# Mutations in a nanobody designed against a helix-turn-helix protein

The target is a helix-turn-helix domain-containing protein, or possibly one domain of it. The site is a largely helical surface with adjoining loop residues, where aliphatic and aromatic side chains lie among charged ones.

Target sequence: MPEDNDRAPLVQVKFLTVAEVALVMRVSKMTVYRLVHSGELTAVRVGKSFRVPEKAVHEYLRNAYFDAG

Starting nanobody (VHH) sequence: AVQLQASGGGFVQPGGSLRLSCAASGFTISTYTNGWFRQAPGKEREFVSAIFWFGGFTFYADSVKGRFTISRDNSKNTVYLQMNSLRAEDTATYYCAATEGNIPFSAGNIDYWGQGTQVTVSS

Here is the predicted structure of the unmutated complex.
């Protein structure tokens, strides 16, 4: 059976709130909102709040803190 | 006084495995980002792996991705590096490192260094 023909795997996407992201990054919620608005941090809007995919947080951290030149 | 004590190095054949340990004293590892660098003779110290202080996020240099696994045991205040499928180019002194806060995890920004443990991979 070919690996990728007519079946896409279901991807379990975990989301964090702005507050959880702020805690993870040790920054203010305002800073997280700024990152979301600038596009540096991918997020989806759910009502009046944002939800940030865990994978987006991982990629941001890698690029910001762990890319050793 | 803060100390990081690296151990678990040794001699191993290509394809073999080793587990490095980094025991911390004087601070709590769970509030720090912890990781490993390595330095081969005549080369600059290079990033190997890190585990972020929160959320369990782990990061690896491309050269070790899929072969090395970083972990920590908060109850023992110890960080581990499981090294599998070792190659000759993995031969180096391995240094554990820790940094406080959300700053780049590069050699110039590290708050605490261990003394290092030697890993030698030879056929």
């Amino acid at each position: 059976m070919p690996e990728d023909n007519d079946r896409a795997p279901l991807v379990q996407v975990k989301f964090l709130t702005v507050a959880e992201v702020a805690l993870v990054m040790r920054v203010s919620k305002m800073t997280v909102y700024r990152l979301v608005h600038s596009g540096e941090l991918t997020a989806v809007r759910v009502g009046k709040s944002f939800r940030v995919p865990e994978k987006a947080v991982h990629e941001y951290l890698r690029n910001a803190y762990f890319d050793a030149g | 006084a803060v100390q990081l004590q690296a151990s678990g190095g040794g001699f191993v054949q290509p394809g073999g495995s080793l587990r490095l340990s980094c025991a911390a004293s004087g601070f709590t590892i769970s509030t720090y980002t912890n990781g490993w660098f390595r330095q081969a003779p005549g080369k600059e110290r290079e990033f190997v792996s890190a585990i972020f202080w929160f959320g369990g996020f782990t990061f690896y240099a491309d050269s070790v991705k899929g072969r090395f696994t970083i972990s920590r045991d908060n109850s023992k205040n110890t960080v581990y590096l499981q090294m599998n499928s070792l190659r000759a180019e993995d031969t180096a002194t391995y240094y554990c490192a820790a940094t406080e806060g959300n700053i780049p995890f590069s050699a110039g920004n590290i708050d605490y260094w261990g003394q290092g443990t030697q890993v030698t991979v030879s056929s």

All structures here are predicted, and all binding outcomes are computed from them rather than measured. Numbering runs sequentially along each chain, without an antibody scheme. Target residues are labelled as such, and all others belong to the binder.

In the starting model, the second complementarity-determining region (CDR2) covers target Leu23, Val24 and Arg26 and the helical stretch from target Glu54 to Phe66. CDR1 and CDR3 add contacts around target Arg26 and Phe66. Each candidate is made from, and compared with, the best design so far, called the reference.

(1) If Phe59 were mutated to Leu, binding would probably be compromised. In the reference, this CDR2 ring rests against target His58, Leu61, Arg62 and Phe66, whereas the candidate has no reliably predicted binding mode. Leucine is also hydrophobic, which suggests that the size or flat shape of the ring matters here.

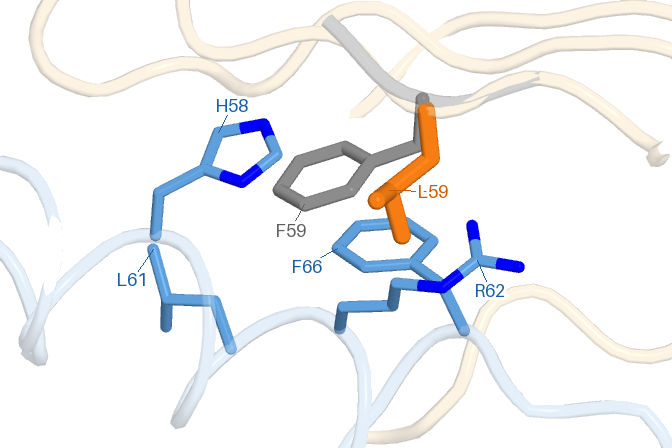
Phe59 to Leu, overlaid on the reference pose, with the old side chain gray, the new one orange and target His58, Leu61, Arg62 and Phe66 blue. The close-ups each come from a single predicted structure, whose polar contacts are dashed; the text follows the consensus of the predictions, so the two can differ.

(2) Ala50 to Trp likely disfavors complex formation. The methyl group of Ala50, in CDR2, sits against target Phe66, and with tryptophan the binder cannot be placed with confidence. A bulky indole may not fit in a space that the target's ring already occupies.

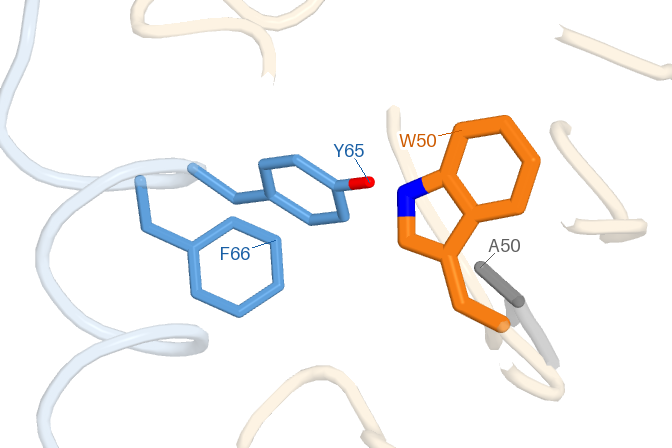
Ala50 to Trp, beside target Tyr65 and Phe66.

(3) For Phe57 to Leu, Thr58 to Ile, Phe59 to Met and Pro104 to Leu, the prediction is worse binding. In the reference, Phe57 lies along target Glu54, Val57, His58 and Leu61, and Thr58 makes a backbone hydrogen bond to target His58. Pro104, in CDR3, only grazes target Ala64 and Tyr65. The candidate's pose is uncertain. Removing two CDR2 rings from the helix is a plausible cause, although no mutation is isolated.

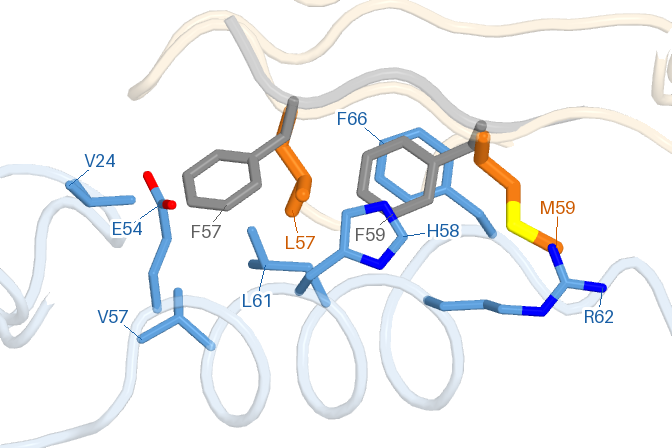
Phe59 to Met and Phe57 to Leu, overlaid on the reference pose near target Glu54, Val57, His58, Leu61, Arg62 and Phe66.

(4) If Trp53 to Ile, Phe57 to Thr, Thr58 to Asp and Asn102 to Asp were combined, binding would probably suffer. Trp53, in CDR2, originally covers target Val24 and Arg26. Asn102, in CDR3, meets the same arginine and hydrogen-bonds to the backbone of target Met25. No dependable complex emerges, perhaps because aromatic surface is lost while two carboxylates, which are costly to bury, are added.

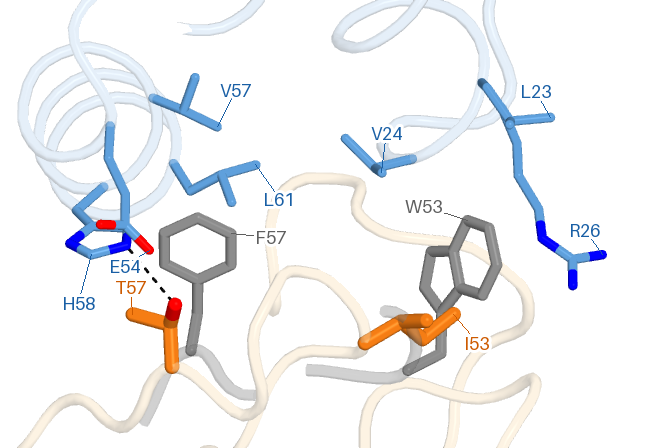
Phe57 to Thr and Trp53 to Ile, with target Val24, Arg26, Glu54, Val57, His58 and Leu61.

(5) Thr33 to Phe, Phe52 to Pro, Phe57 to Lys and Ile103 to Val together likely hinder complex formation. In the reference, Thr33 in CDR1 contacts target Phe66, Phe52 in CDR2 meets target Val24, Leu61 and Phe66, and Ile103 in CDR3 brushes target Tyr65. The new contacts cannot be assigned reliably. Proline may distort CDR2, and lysine may be a poor match for the partly nonpolar surface beneath position 57.

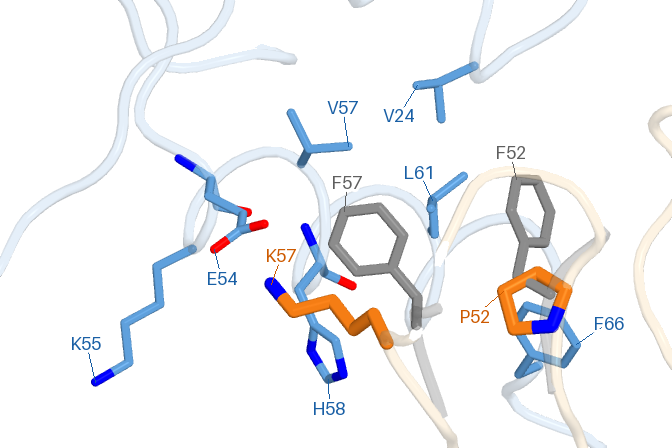
Phe57 to Lys and Phe52 to Pro, overlaid on the reference pose near target Val24, Glu54, Val57, His58, Leu61 and Phe66.

(6) For Phe52 to Leu, the prediction is no appreciable difference. Leucine keeps the contact with target Phe66 but gives up those with target Val24 and Leu61, so the phenyl ring's extra reach appears to contribute little. The starting design remains the reference.

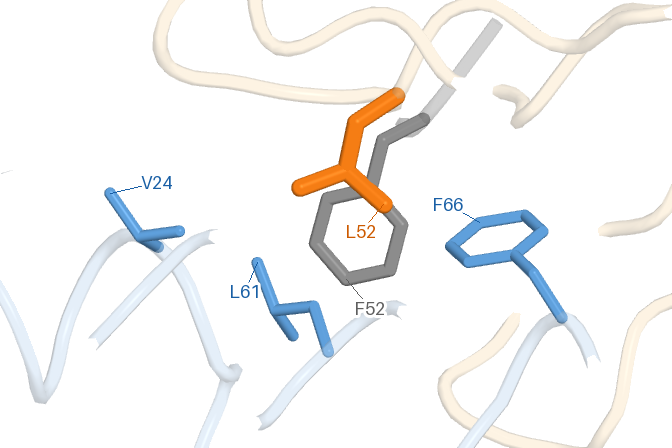
Phe52 to Leu, with target Val24, Leu61 and Phe66.

(7) If Ala50 to Gly, Phe59 to Ala, Gly101 to Arg and Phe105 to Ala were introduced, binding would probably weaken. Ala50, Phe59 and Phe105 all touch target Phe66 in the reference. Within CDR3, Phe105 also shares a backbone-to-backbone hydrogen bond with target Tyr65, while Gly101 has no persistent contact. The candidate lacks a trustworthy pose, plausibly because the side chains enclosing target Phe66 are cut back together.

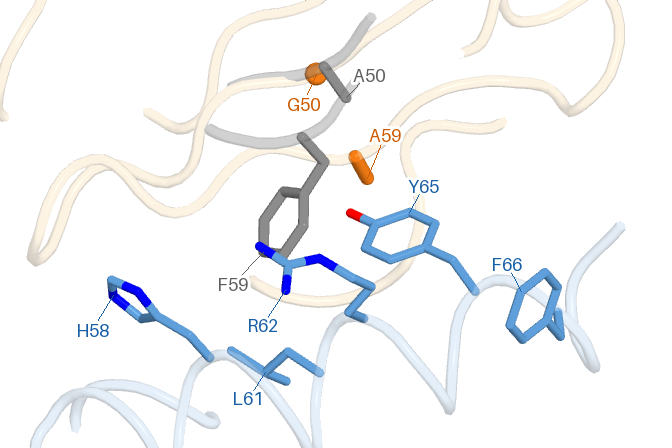
Phe59 to Ala and Ala50 to Gly, with target His58, Leu61, Arg62, Tyr65 and Phe66.

(8) The combination of Thr33 to Lys, Phe52 to Leu, Phe59 to Asp and Gly101 to Trp likely disfavors the complex. Its geometry is left unresolved. Since Leu52 is tolerated alone, suspicion falls on the other mutations, which put charges at two positions bordering target Phe66 and replace a flexible CDR3 glycine with a large ring.

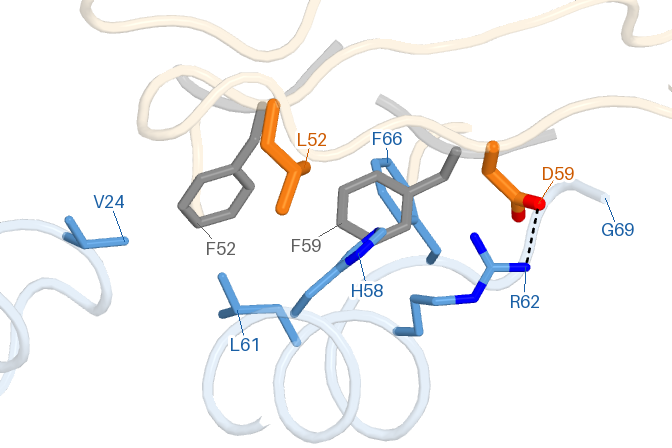
Phe59 to Asp and Phe52 to Leu, with target Val24, His58, Leu61, Arg62 and Phe66.

(9) For Phe59 to Tyr, Asn102 to Ile, Ile103 to Gly and Asn109 to Asp, the computed verdict is worse. Tyrosine adds a hydroxyl to the ring facing the target helix, and isoleucine cannot make a side-chain hydrogen bond to target Met25. Ile103 and Asn109, both in CDR3, have little or no contact to lose. Without a reliable model of the complex, the cause stays open.

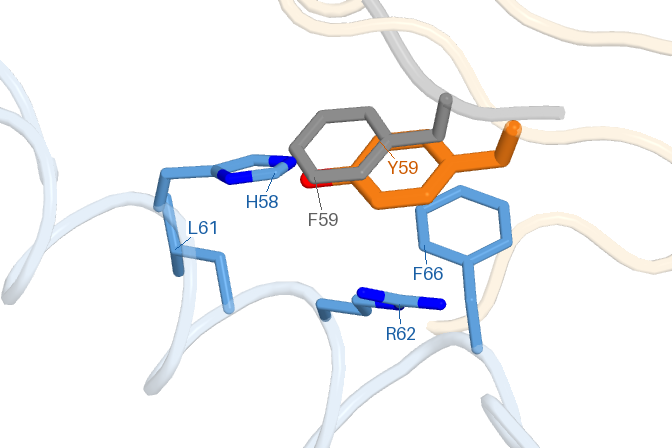
Phe59 to Tyr, with target His58, Leu61, Arg62 and Phe66.

(10) If Phe52 were mutated to Trp, binding would probably be greatly improved. Trp52 keeps the packing against target Leu61 and Phe66, extends to target Tyr65, and hydrogen-bonds to the backbone of target Val24 in place of packing on that residue. Thr33 loses its close contact with target Phe66. The indole offers a wider face and an NH donor that both phenylalanine and leucine lack, which may explain why those two perform alike. This candidate becomes the reference.

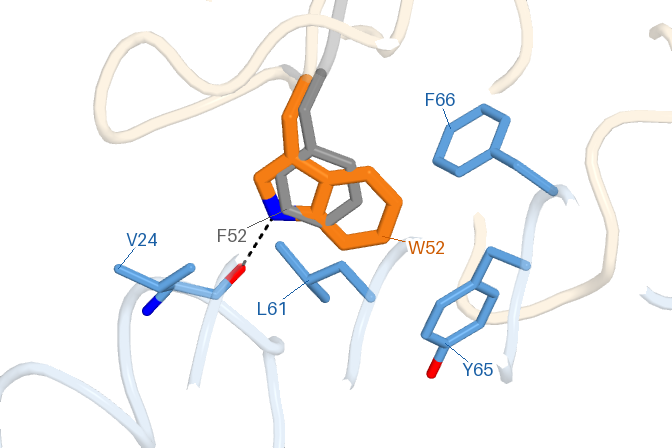
Phe52 to Trp, with target Val24, Leu61, Tyr65 and Phe66.

(11) Asn102 to Tyr likely works against complex formation. In the new reference, Asn102 hydrogen-bonds to the backbone of target Met25 and Arg26 and lies against target Tyr65. Tyrosine exchanges all of this for packing against target Arg26. A short amide seems better suited than a ring to this stretch of target backbone.

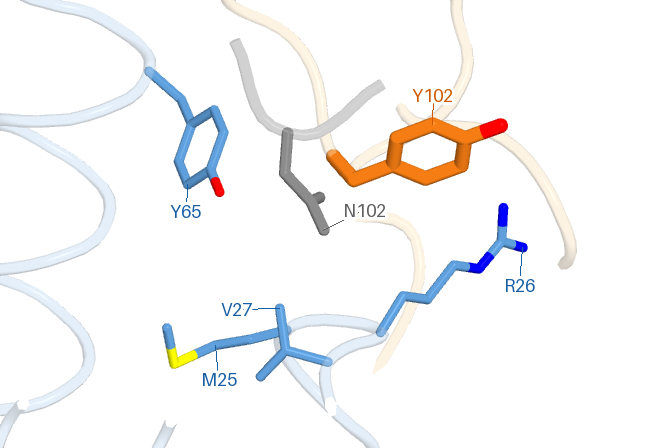
Asn102 to Tyr, with target Met25, Arg26, Val27 and Tyr65.

(12) For Trp52 to Val, Phe57 to Ala, Phe59 to Tyr and Asn102 to Phe, the prediction is much worse binding. No credible docking arrangement is found. The side chains at 52 and 102 can no longer hydrogen-bond to the backbone of target Val24 through Arg26, and alanine offers the helix far less surface than Phe57. These losses probably compound, but their shares are unknown.

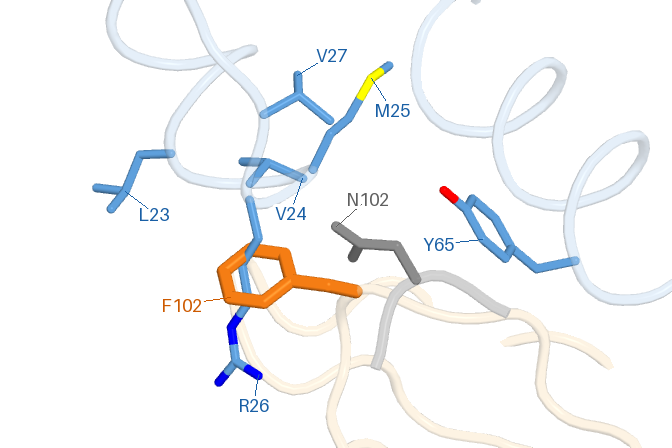
Asn102 to Phe, overlaid on the reference pose near target Val24, Met25, Arg26 and Tyr65.

(13) If Thr33 to Ile, Gly56 to Arg, Glu100 to Gly and Ile103 to Leu were made together, binding would probably improve. Gly56, in CDR2, has no stable partner, whereas Arg56 forms a salt bridge with target Glu54, albeit near the like charge of target Lys14. Positions 33, 100 and 103 remain in marginal contact with target Phe66, Arg26 and Tyr65, respectively. Elsewhere, Trp53 loses packing against target Leu23 and Val24, as does Phe54 against target Leu23. The salt bridge may outweigh these costs, though it is not tested alone. All four mutations pass into the reference.

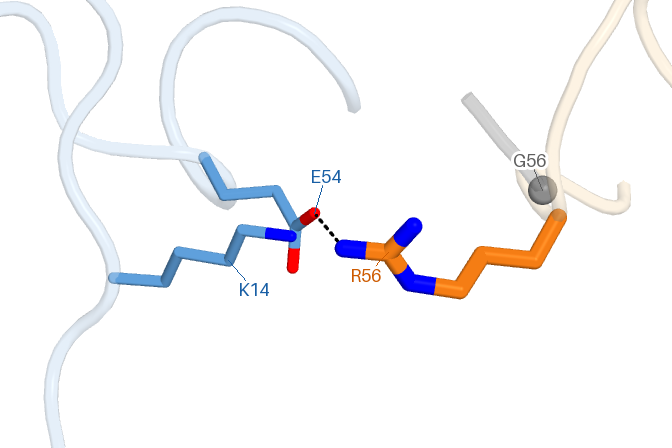
Gly56 to Arg, with target Lys14 and Glu54.

(14) Trp53 to Asp likely disfavors complex formation strongly. The reference tryptophan hydrogen-bonds to the backbone of target Val24 and leans on target Arg26, while the candidate has no well-defined pose. Although aspartate could in principle pair with that arginine, opposite charge appears to be no substitute for the indole's surface and hydrogen-bond donor.

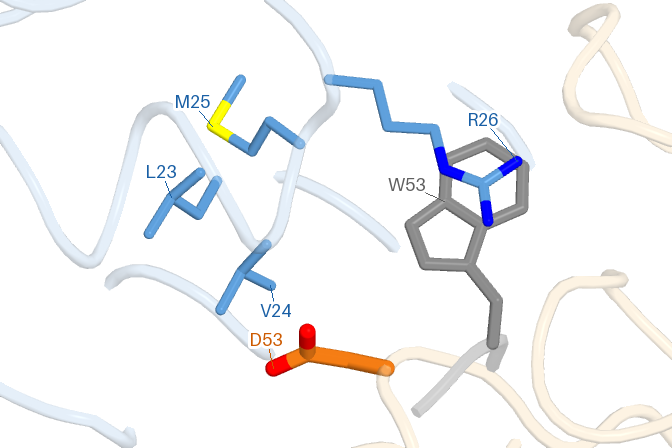
Trp53 to Asp, overlaid on the reference pose near target Leu23, Val24, Met25 and Arg26.

(15) For Arg56 to Ser, Phe59 to Tyr, Thr99 to Ser and Asn102 to Ser, the computed verdict is far worse. Ser56 forfeits the salt bridge to target Glu54, and Ser102 loses the hydrogen bond and packing that Asn102 makes with target Tyr65 in this reference. Tyr59 gains a hydrogen bond to the backbone of target His58 but leaves target Leu61, while Phe54 settles against target Val24. Position 99, in CDR3, has no lasting contact either way. The gains apparently fail to offset the losses.

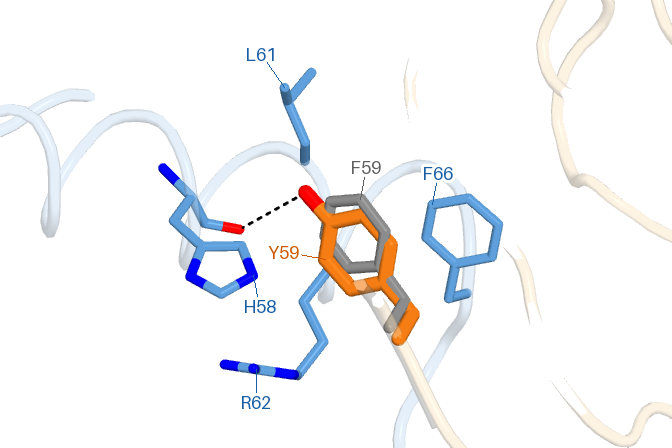
Phe59 to Tyr, beside target His58, Leu61, Arg62 and Phe66.

(16) If Ile33 to Thr, Phe54 to Asn, Gly100 to Lys and Leu103 to Thr were introduced, binding would probably strengthen. These positions only skim the target before and after, so their own contacts do not explain the result. Nearby, Trp53 gains packing against target Met25, and Asn102 regains its hydrogen bond to that residue's backbone. A more polar rim may help the loops seat themselves, but no single mutation can be credited. This candidate becomes the reference.

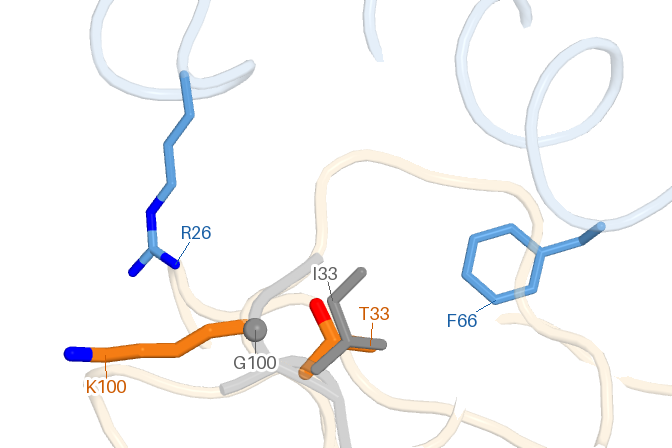
Ile33 to Thr and Gly100 to Lys, with target Arg26 and Phe66.

(17) Trp53 to Arg likely impairs complex formation severely. Arg53 still lies against target Arg26, now bringing like charges together, and loses the hydrogen bond to target Val24 and the packing on target Val24 and Met25. Asn102 also loses its hydrogen bonds to target Met25 and Tyr65, although Thr33 regains packing with target Phe66. Because aspartate also fares badly here, loss of the indole probably matters beyond any repulsion. The reference is retained.

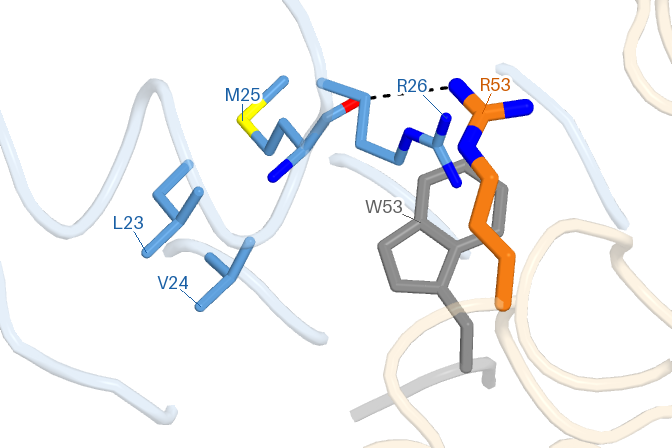
Trp53 to Arg, with target Leu23, Val24, Met25 and Arg26.

Candidate 16 is the best design overall, with a confidently modelled interface and far better predicted binding than the start. Its net mutations are Phe52 to Trp, Phe54 to Asn, Gly56 to Arg, Glu100 to Lys and Ile103 to Thr.

Final sequence: AVQLQASGGGFVQPGGSLRLSCAASGFTISTYTNGWFRQAPGKEREFVSAIWWNGRFTFYADSVKGRFTISRDNSKNTVYLQMNSLRAEDTATYYCAATKGNTPFSAGNIDYWGQGTQVTVSS

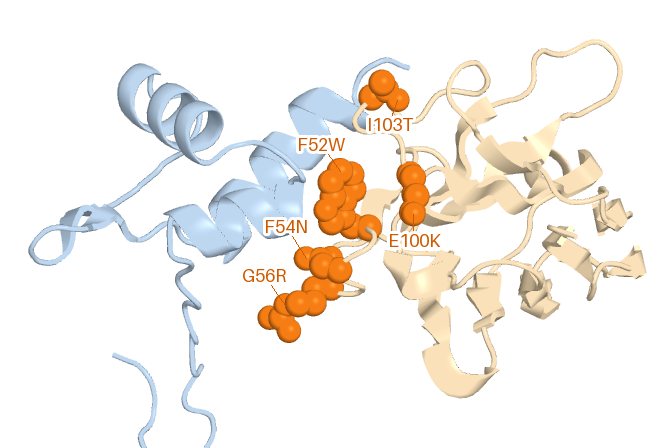
The final complex, with the target pale blue, the binder pale orange and side chains that differ from the start as orange spheres.

The predictions favor an aromatic CDR2 that both covers the target's hydrophobic surface and hydrogen-bonds to its backbone. Tryptophan is preferred at 52 and 53, each bonding to target Val24, and phenylalanine at 59, against target Leu61 and Phe66. A small Ala50 appears to leave room for target Phe66, while Asn102 supplies a compact polar group for target Met25, Arg26 and Tyr65. Support for Phe57 along the helix, Phe105 on target Phe66, Arg56 opposite target Glu54 and polar residues at 54, 100 and 103 comes only from combined mutations. The models argue against bulk at 50, either charge in place of Trp53, a smaller side chain at 59 and an aromatic ring at 102.